Designing a minibinder for Transportin-1

The target was Transportin-1 from Vitis vinifera: MSVTSTRKPRIRDDIEKEDAFRGLCATVRANPSGALSSLVHMCKAIASWHHIRSEDLHNDICQVLKGFKQMLNNGAWEQCMSALEPPEKEKLLNYLI

The starting binder was: GDDDDEKAVEAFLEAFISLLEALLEKIEEIKDSPDDDEKDKEEIIEKIREAAKIAVRAVKAFIRAFGRPNNKKIDRLVELVKEIFKR

The predicted pose of the binder on its target:
């Protein structure tokens, strides 16, 4: 069977997506406190990706998010999470447990 | 679909712009601070430069996947990278 795809390959190149997310995590690790202003944007980016298949990358994202949660006190974590849409929050839970 | 991909692209660009801005501010704070140990400052700045190199590779990989989708945000990223490596 011959199949002609009309879908354009965009973010579905797993190599390029994987490199982008690894770069994001590495940039955060270089300046964790300074990265706090980027937290909501990062969470939205992570939540927009349905399935990350690399176990190492998944764990890397988990560690970054847990680190931010530990740094934020007095309701600040909850405030950042409230800036996310409900489906985004739900997807993010995959990394927090 | 295509709307979800576009949202992911925008979120990635915003995250990287914000992170690179924070890295540049960090370099300037380190250089401006009173200092007891120049070796510690240089170690931190070098780690920041290494992170910026990784970010550049990530942006290049991103552009290969999409072409050059949006001029303003990509231009801002390039400007930020240039500033980080100047310092």
């Amino acid at each position: 069977m011959s199949v002609t795809s009309t879908r354009k390959p965009r973010i579905r190149d797993d190599i390029e997506k994987e490199d982008a997310f690894r770069g994001l995590c590495a940039t955060v690790r270089a300046n964790p406190s300074g990265a706090l202003s980027s937290l909501v944007h990062m969470c939205k980016a992570i939540a927009s990706w349905h399935h990350i298949r690399s176990e190492d990358l998944h764990n890397d994202i988990c560690q970054v998010l847990k680190g931010f949660k530990q740094m934020l006190n007095n309701g600040a974590w909850e405030q950042c999470m409230s800036a996310l849409e409900p489906p985004e929050k739900e997807k993010l839970l995959n990394y927090l447990i | 679909g295509d709307d979800d991909d576009e949202k992911a692209v925008e979120a990635f660009l915003e995250a990287f712009i914000s992170l690179l801005e924070a890295l540049l501010e960090k370099i300037e704070e380190i250089k401006d601070s009173p200092d007891d140990d120049e070796k510690d400052k240089e170690e931190i700045i070098e780690k920041i430069r290494e992170a910026a190199k990784i970010a550049v590779r990530a942006v290049k990989a991103f552009i290969r996947a999409f072409g050059r989708p949006n001029n303003k945000k990509i231009d801002r990223l390039v400007e930020l990278v240039k500033e980080i490596f100047k310092r």

All structures and effects on binding described here were computed, not measured.

The first design combined A15N, A58W, A61Y and F66W and was predicted to destabilize the complex severely relative to the starting binder, which remained the reference. Binder A15 had rested against target H41 and M42, A58 against target A20, and A61 against target E16. Polar or bulky replacements may have fitted poorly there, but the variant could not be placed reliably.

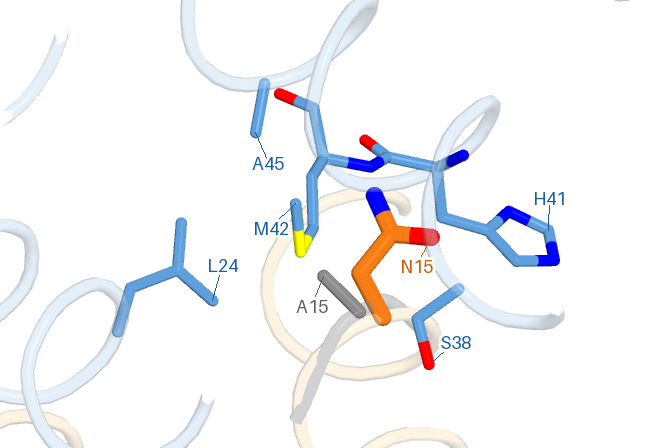
A15N overlaid on the earlier pose (old side chain gray, new orange), with target L24, H41 and M42 in blue. In every panel, a dashed line is a polar contact in that particular model; some don't hold up in repeat predictions, and the text doesn't count them.

Together, S18T, L19D and F66M were predicted to stabilize the complex, and became the reference. Binder L19 had lain against a largely nonpolar patch including target L24, V28 and M42, whereas D19 hydrogen-bonded to target T27 and S38, whose hydroxyls suit a carboxylate. Binder T18 touched target S37 and S38 without the serine's hydrogen bond, and position 66 made no lasting contact either way.

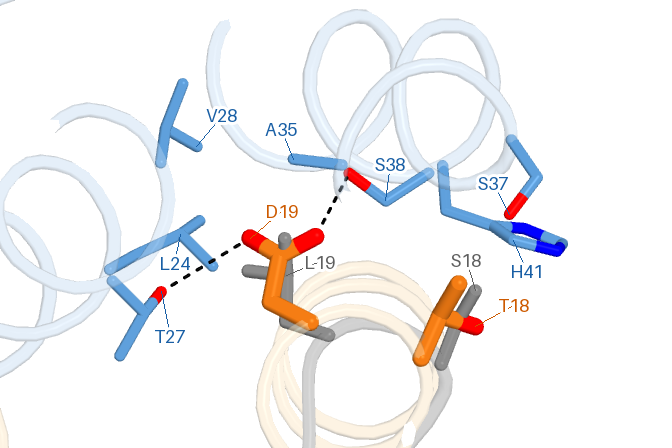
L19D and S18T with target L24, T27, S37 and S38.

Adding A8L, E14M, A15F and R64Y was predicted to stabilize the complex further, and all were kept. Binder L8 reached beyond target S48 to K17, F21 and A45, while binder F15 added target V28 and S38 to the alanine's contacts. Binder M14 stayed on target H41, and Y64 gave up the arginine's salt bridge to target E16 along with its proximity to the like-charged R12. Fuller hydrophobic packing plausibly helped, though the contributions were not separated.

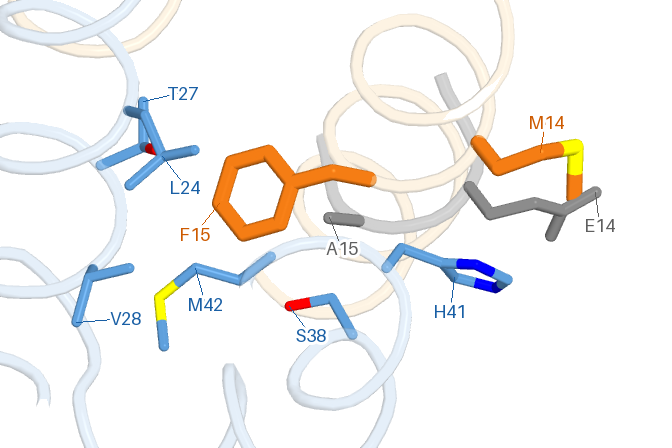
A15F and E14M with target L24, V28, S38, H41 and M42.

K26M alone was predicted to destabilize the complex sharply. Both side chains lay against target N31, so the contacts did not explain the loss, although lysine can donate a hydrogen bond to such an amide and methionine cannot.

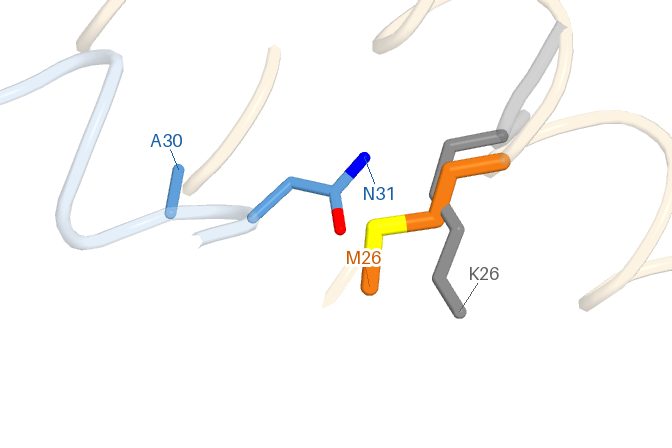
K26M beside target A30 and N31.

A large destabilization was predicted for D5E, F12R, K26S and A65M, which yielded no dependable binding arrangement. Binder F12 had nestled among target A20, F21, L24 and A45, probably a poor place for a charge. The design also removed binder K26, already seen to be sensitive, while positions 5 and 65 had made little or no contact.

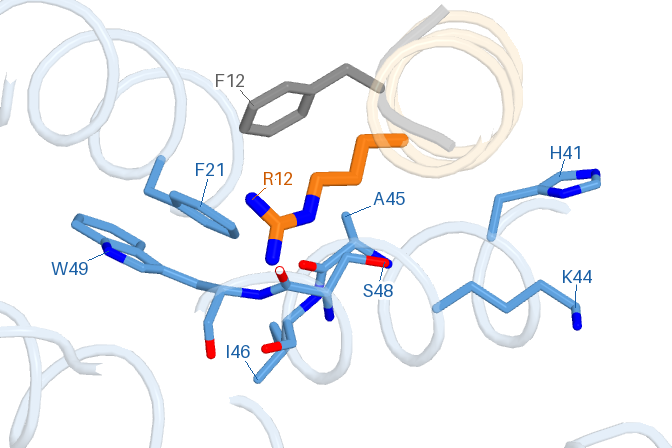
F12R overlaid on the earlier pose, with target F21, A45 and W49.

The design with K7E, A11L, V59N and F62Y was predicted to destabilize the complex greatly. Binder L11 still met target K44 and A45, Y62 still met target E16 and K17, and E7 and N59 had no steady partners. Elsewhere, binder L8, F12 and F15 lost target S48, A45 and H41, respectively. Perhaps the larger residue at 11 wedged the first helix away.

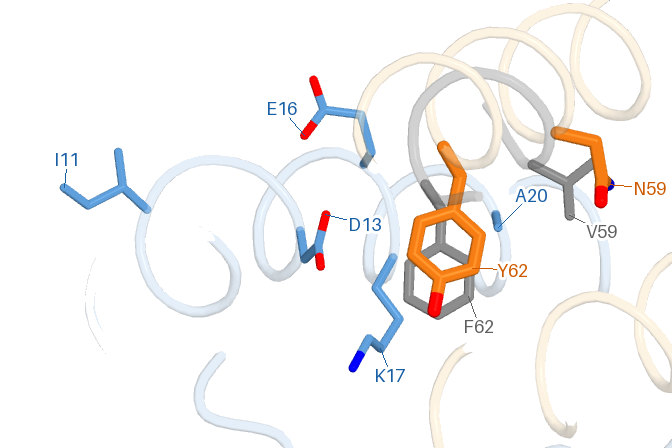
F62Y and V59N with target E16, K17 and A20.

On its own, F15H was predicted to destabilize the complex. The histidine kept most of the phenylalanine's neighbors and hydrogen-bonded to target S38, but lost target V28, and contacts shifted elsewhere. The new bond apparently did not repay putting a more polar ring against target L24 and M42.

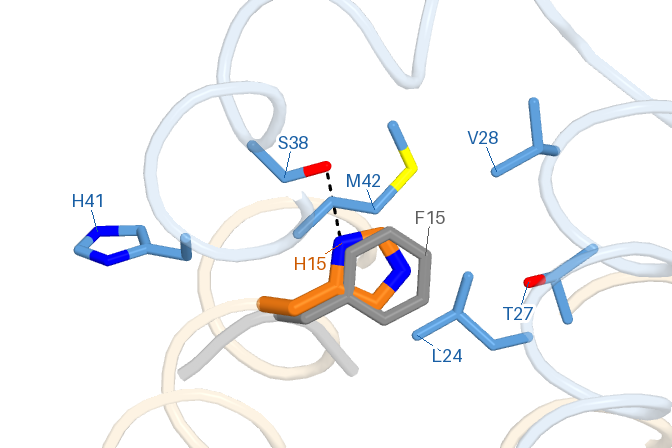
F15H with target L24, V28, S38 and M42.

M14L left predicted stability about the same, and M14 was retained. Either residue leaned on target H41, suggesting that the ring accepted nonpolar partners of different shapes.

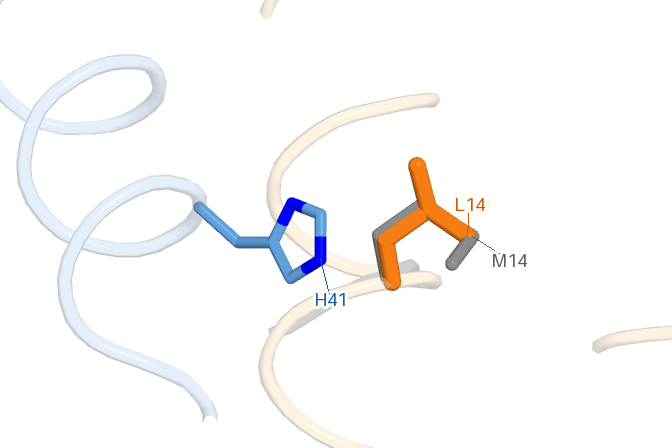
M14L beside target H41.

The reversion M66F was predicted to stabilize the complex and gave the new reference. Where methionine had found no lasting partner, the ring lay against target K17 and A20. The binder shifted, bringing its L8 onto target W49, F15 onto target T27 and D19 into a hydrogen bond with target N31, while L8 left target K17 and F16 left target G23 and L24. Binder F66 had made no steady contact at the start, so its value probably depended on the intervening changes.

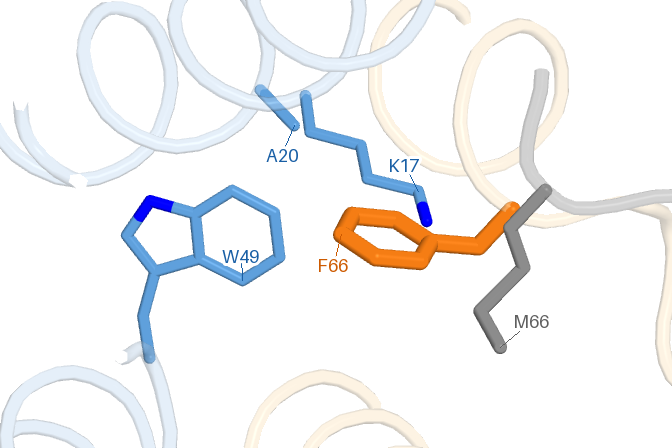
M66F with target K17, A20 and W49, the old binder overlaid on the new pose.

With F12M, I54A and A61S, the prediction was a much less stable complex. Binder M12 kept the phenylalanine's partners and S61 touched target E16, but A54 only grazed the target where isoleucine had covered its A26 and A30. The hydrogen bonds from binder D19 to target N31 and from binder K26 to target S33 also disappeared. Thinner packing may have loosened that end of the interface.

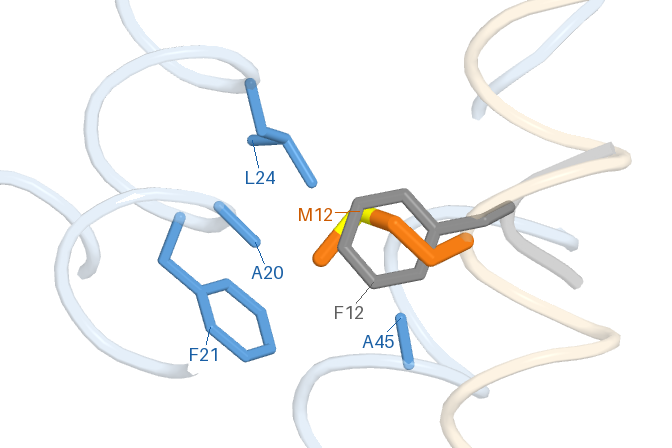
F12M with target A20, F21, L24 and A45.

The single change D19A was predicted to destabilize the complex strongly. Alanine lost the hydrogen bond to target N31 and merely brushed target T27 and S38. Farther off, binder Y64 lost a hydrogen bond to target E16, and F66 left target A20. The aspartate's polar contact therefore seemed to help set the whole binder's position.

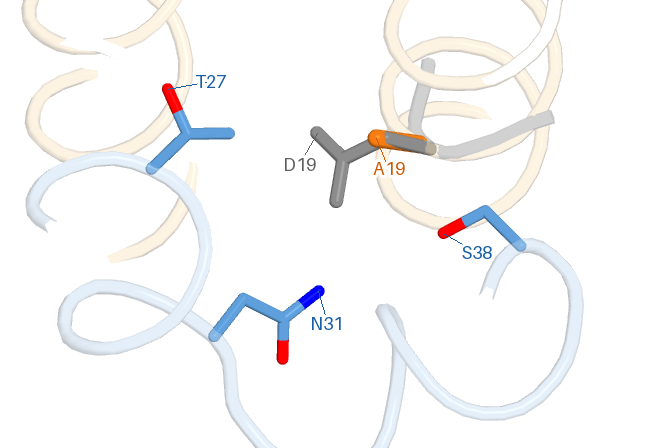
D19A with target T27, N31 and S38.

Combining L8T, F12Y, K26Y and A61W was predicted to destabilize the complex severely. In a shifted pose, binder T8 lost target F21 and W49, and Y12 hydrogen-bonded to the backbone of target A20 but left F21, L24 and A45. Binder Y26 lacked the lysine's hydrogen bonds to target N31 and S33, while W61 met target E16. The losses at both ends of the first helix probably outweighed the new contacts.

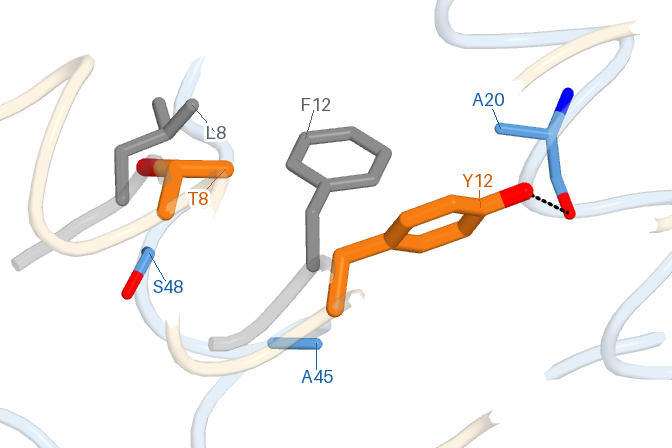
F12Y and L8T with target A20, A45 and S48, the old binder overlaid on the new pose.

Predicted stability hardly moved with K7R, which was not adopted. Both side chains were positive and only skimmed target S48, as befits a peripheral position.

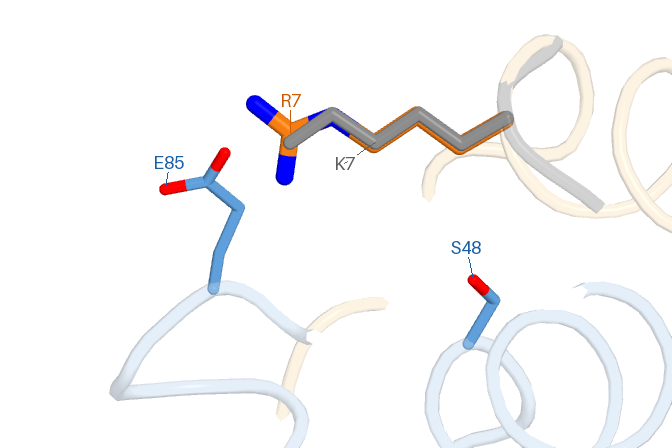
K7R with target S48 and E85.

A11S, F16A and A61S together were predicted to destabilize the complex greatly. Binder S11 kept target K44 and A45, A16 touched target L24, and S61 stayed marginal, while binder I54 and F66 lost target A30 and A20, respectively. Binder F16 had only grazed target T27, so its direct contacts explained little, though its ring may have braced the binder's helices.

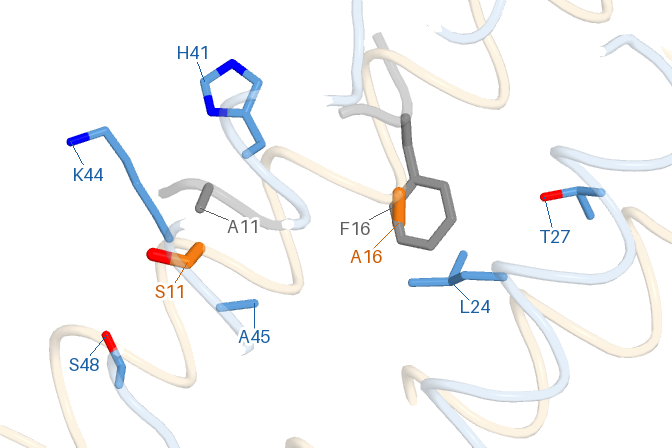
A11S and F16A with target L24, T27, K44 and A45.

Restoring arginine through Y64R was predicted to be roughly neutral, and Y64 stayed. The tyrosine's packing and hydrogen bond with target E16 gave way to a backbone hydrogen bond with target R12, and binder F66 lost target A20. The exchanges may have balanced out.

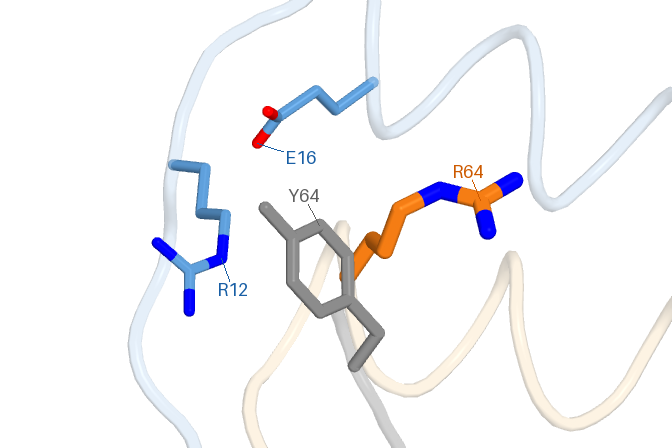
Y64R with target R12 and E16.

By itself, A11S made no appreciable difference to predicted stability, and the reference stood. Serine sat against target K44 and A45 as alanine had. This pointed to F16A, A61S or the combination as the source of the earlier loss.

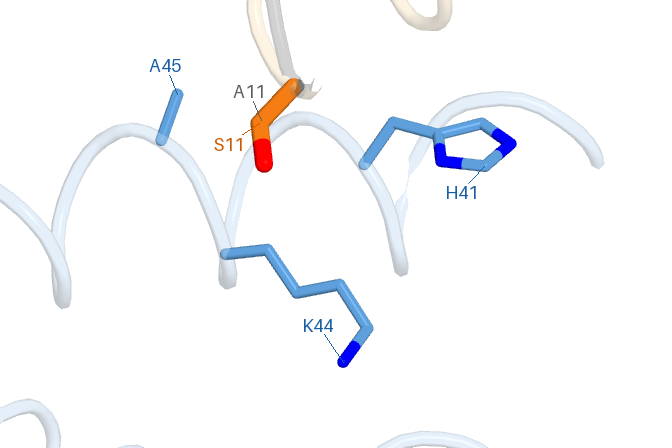
A11S with target H41, K44 and A45.

The best design carried A8L, E14M, A15F, S18T, L19D and R64Y, and was predicted to form a far more stable complex than the starting binder, with a confidently modelled interface: GDDDDEKLVEAFLMFFITDLEALLEKIEEIKDSPDDDEKDKEEIIEKIREAAKIAVRAVKAFIYAFGRPNNKKIDRLVELVKEIFKR

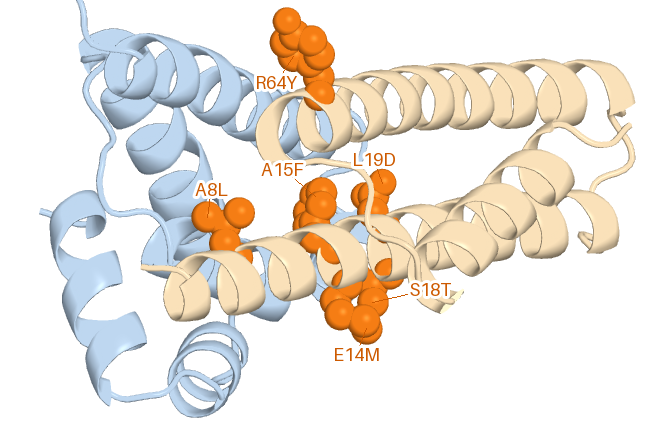
The whole final complex, with the target pale blue, the binder pale orange and side chains that differ from the start as orange spheres.

Overall, the predictions favored large hydrophobic residues along the binder's first helix: leucine at 8 against target F21 and W49, phenylalanine at 12 against target A20, F21, L24 and A45, and phenylalanine at 15 against target L24, V28 and M42. Farther along they favored hydrogen bonding, with binder D19 and K26 engaging target N31, and K26 also target S33. On the second helix, binder F66 suited target K17 and A20, and I54 covered target A26 and A30. Single changes supported the choices at 15, 19, 26 and 66, whereas the case for 8, 12 and 54 rested on combined changes.

Binder positions 7, 11, 14 and 64 tolerated arginine, serine, leucine and arginine, respectively. The predictions argued against a polar residue at 15 and against removing the polar groups at 19 or 26. Less directly, they disfavored charge or a hydroxyl at 12, smaller residues at 8, 16 or 54, and bulk in place of the alanines at 11, 58 and 61.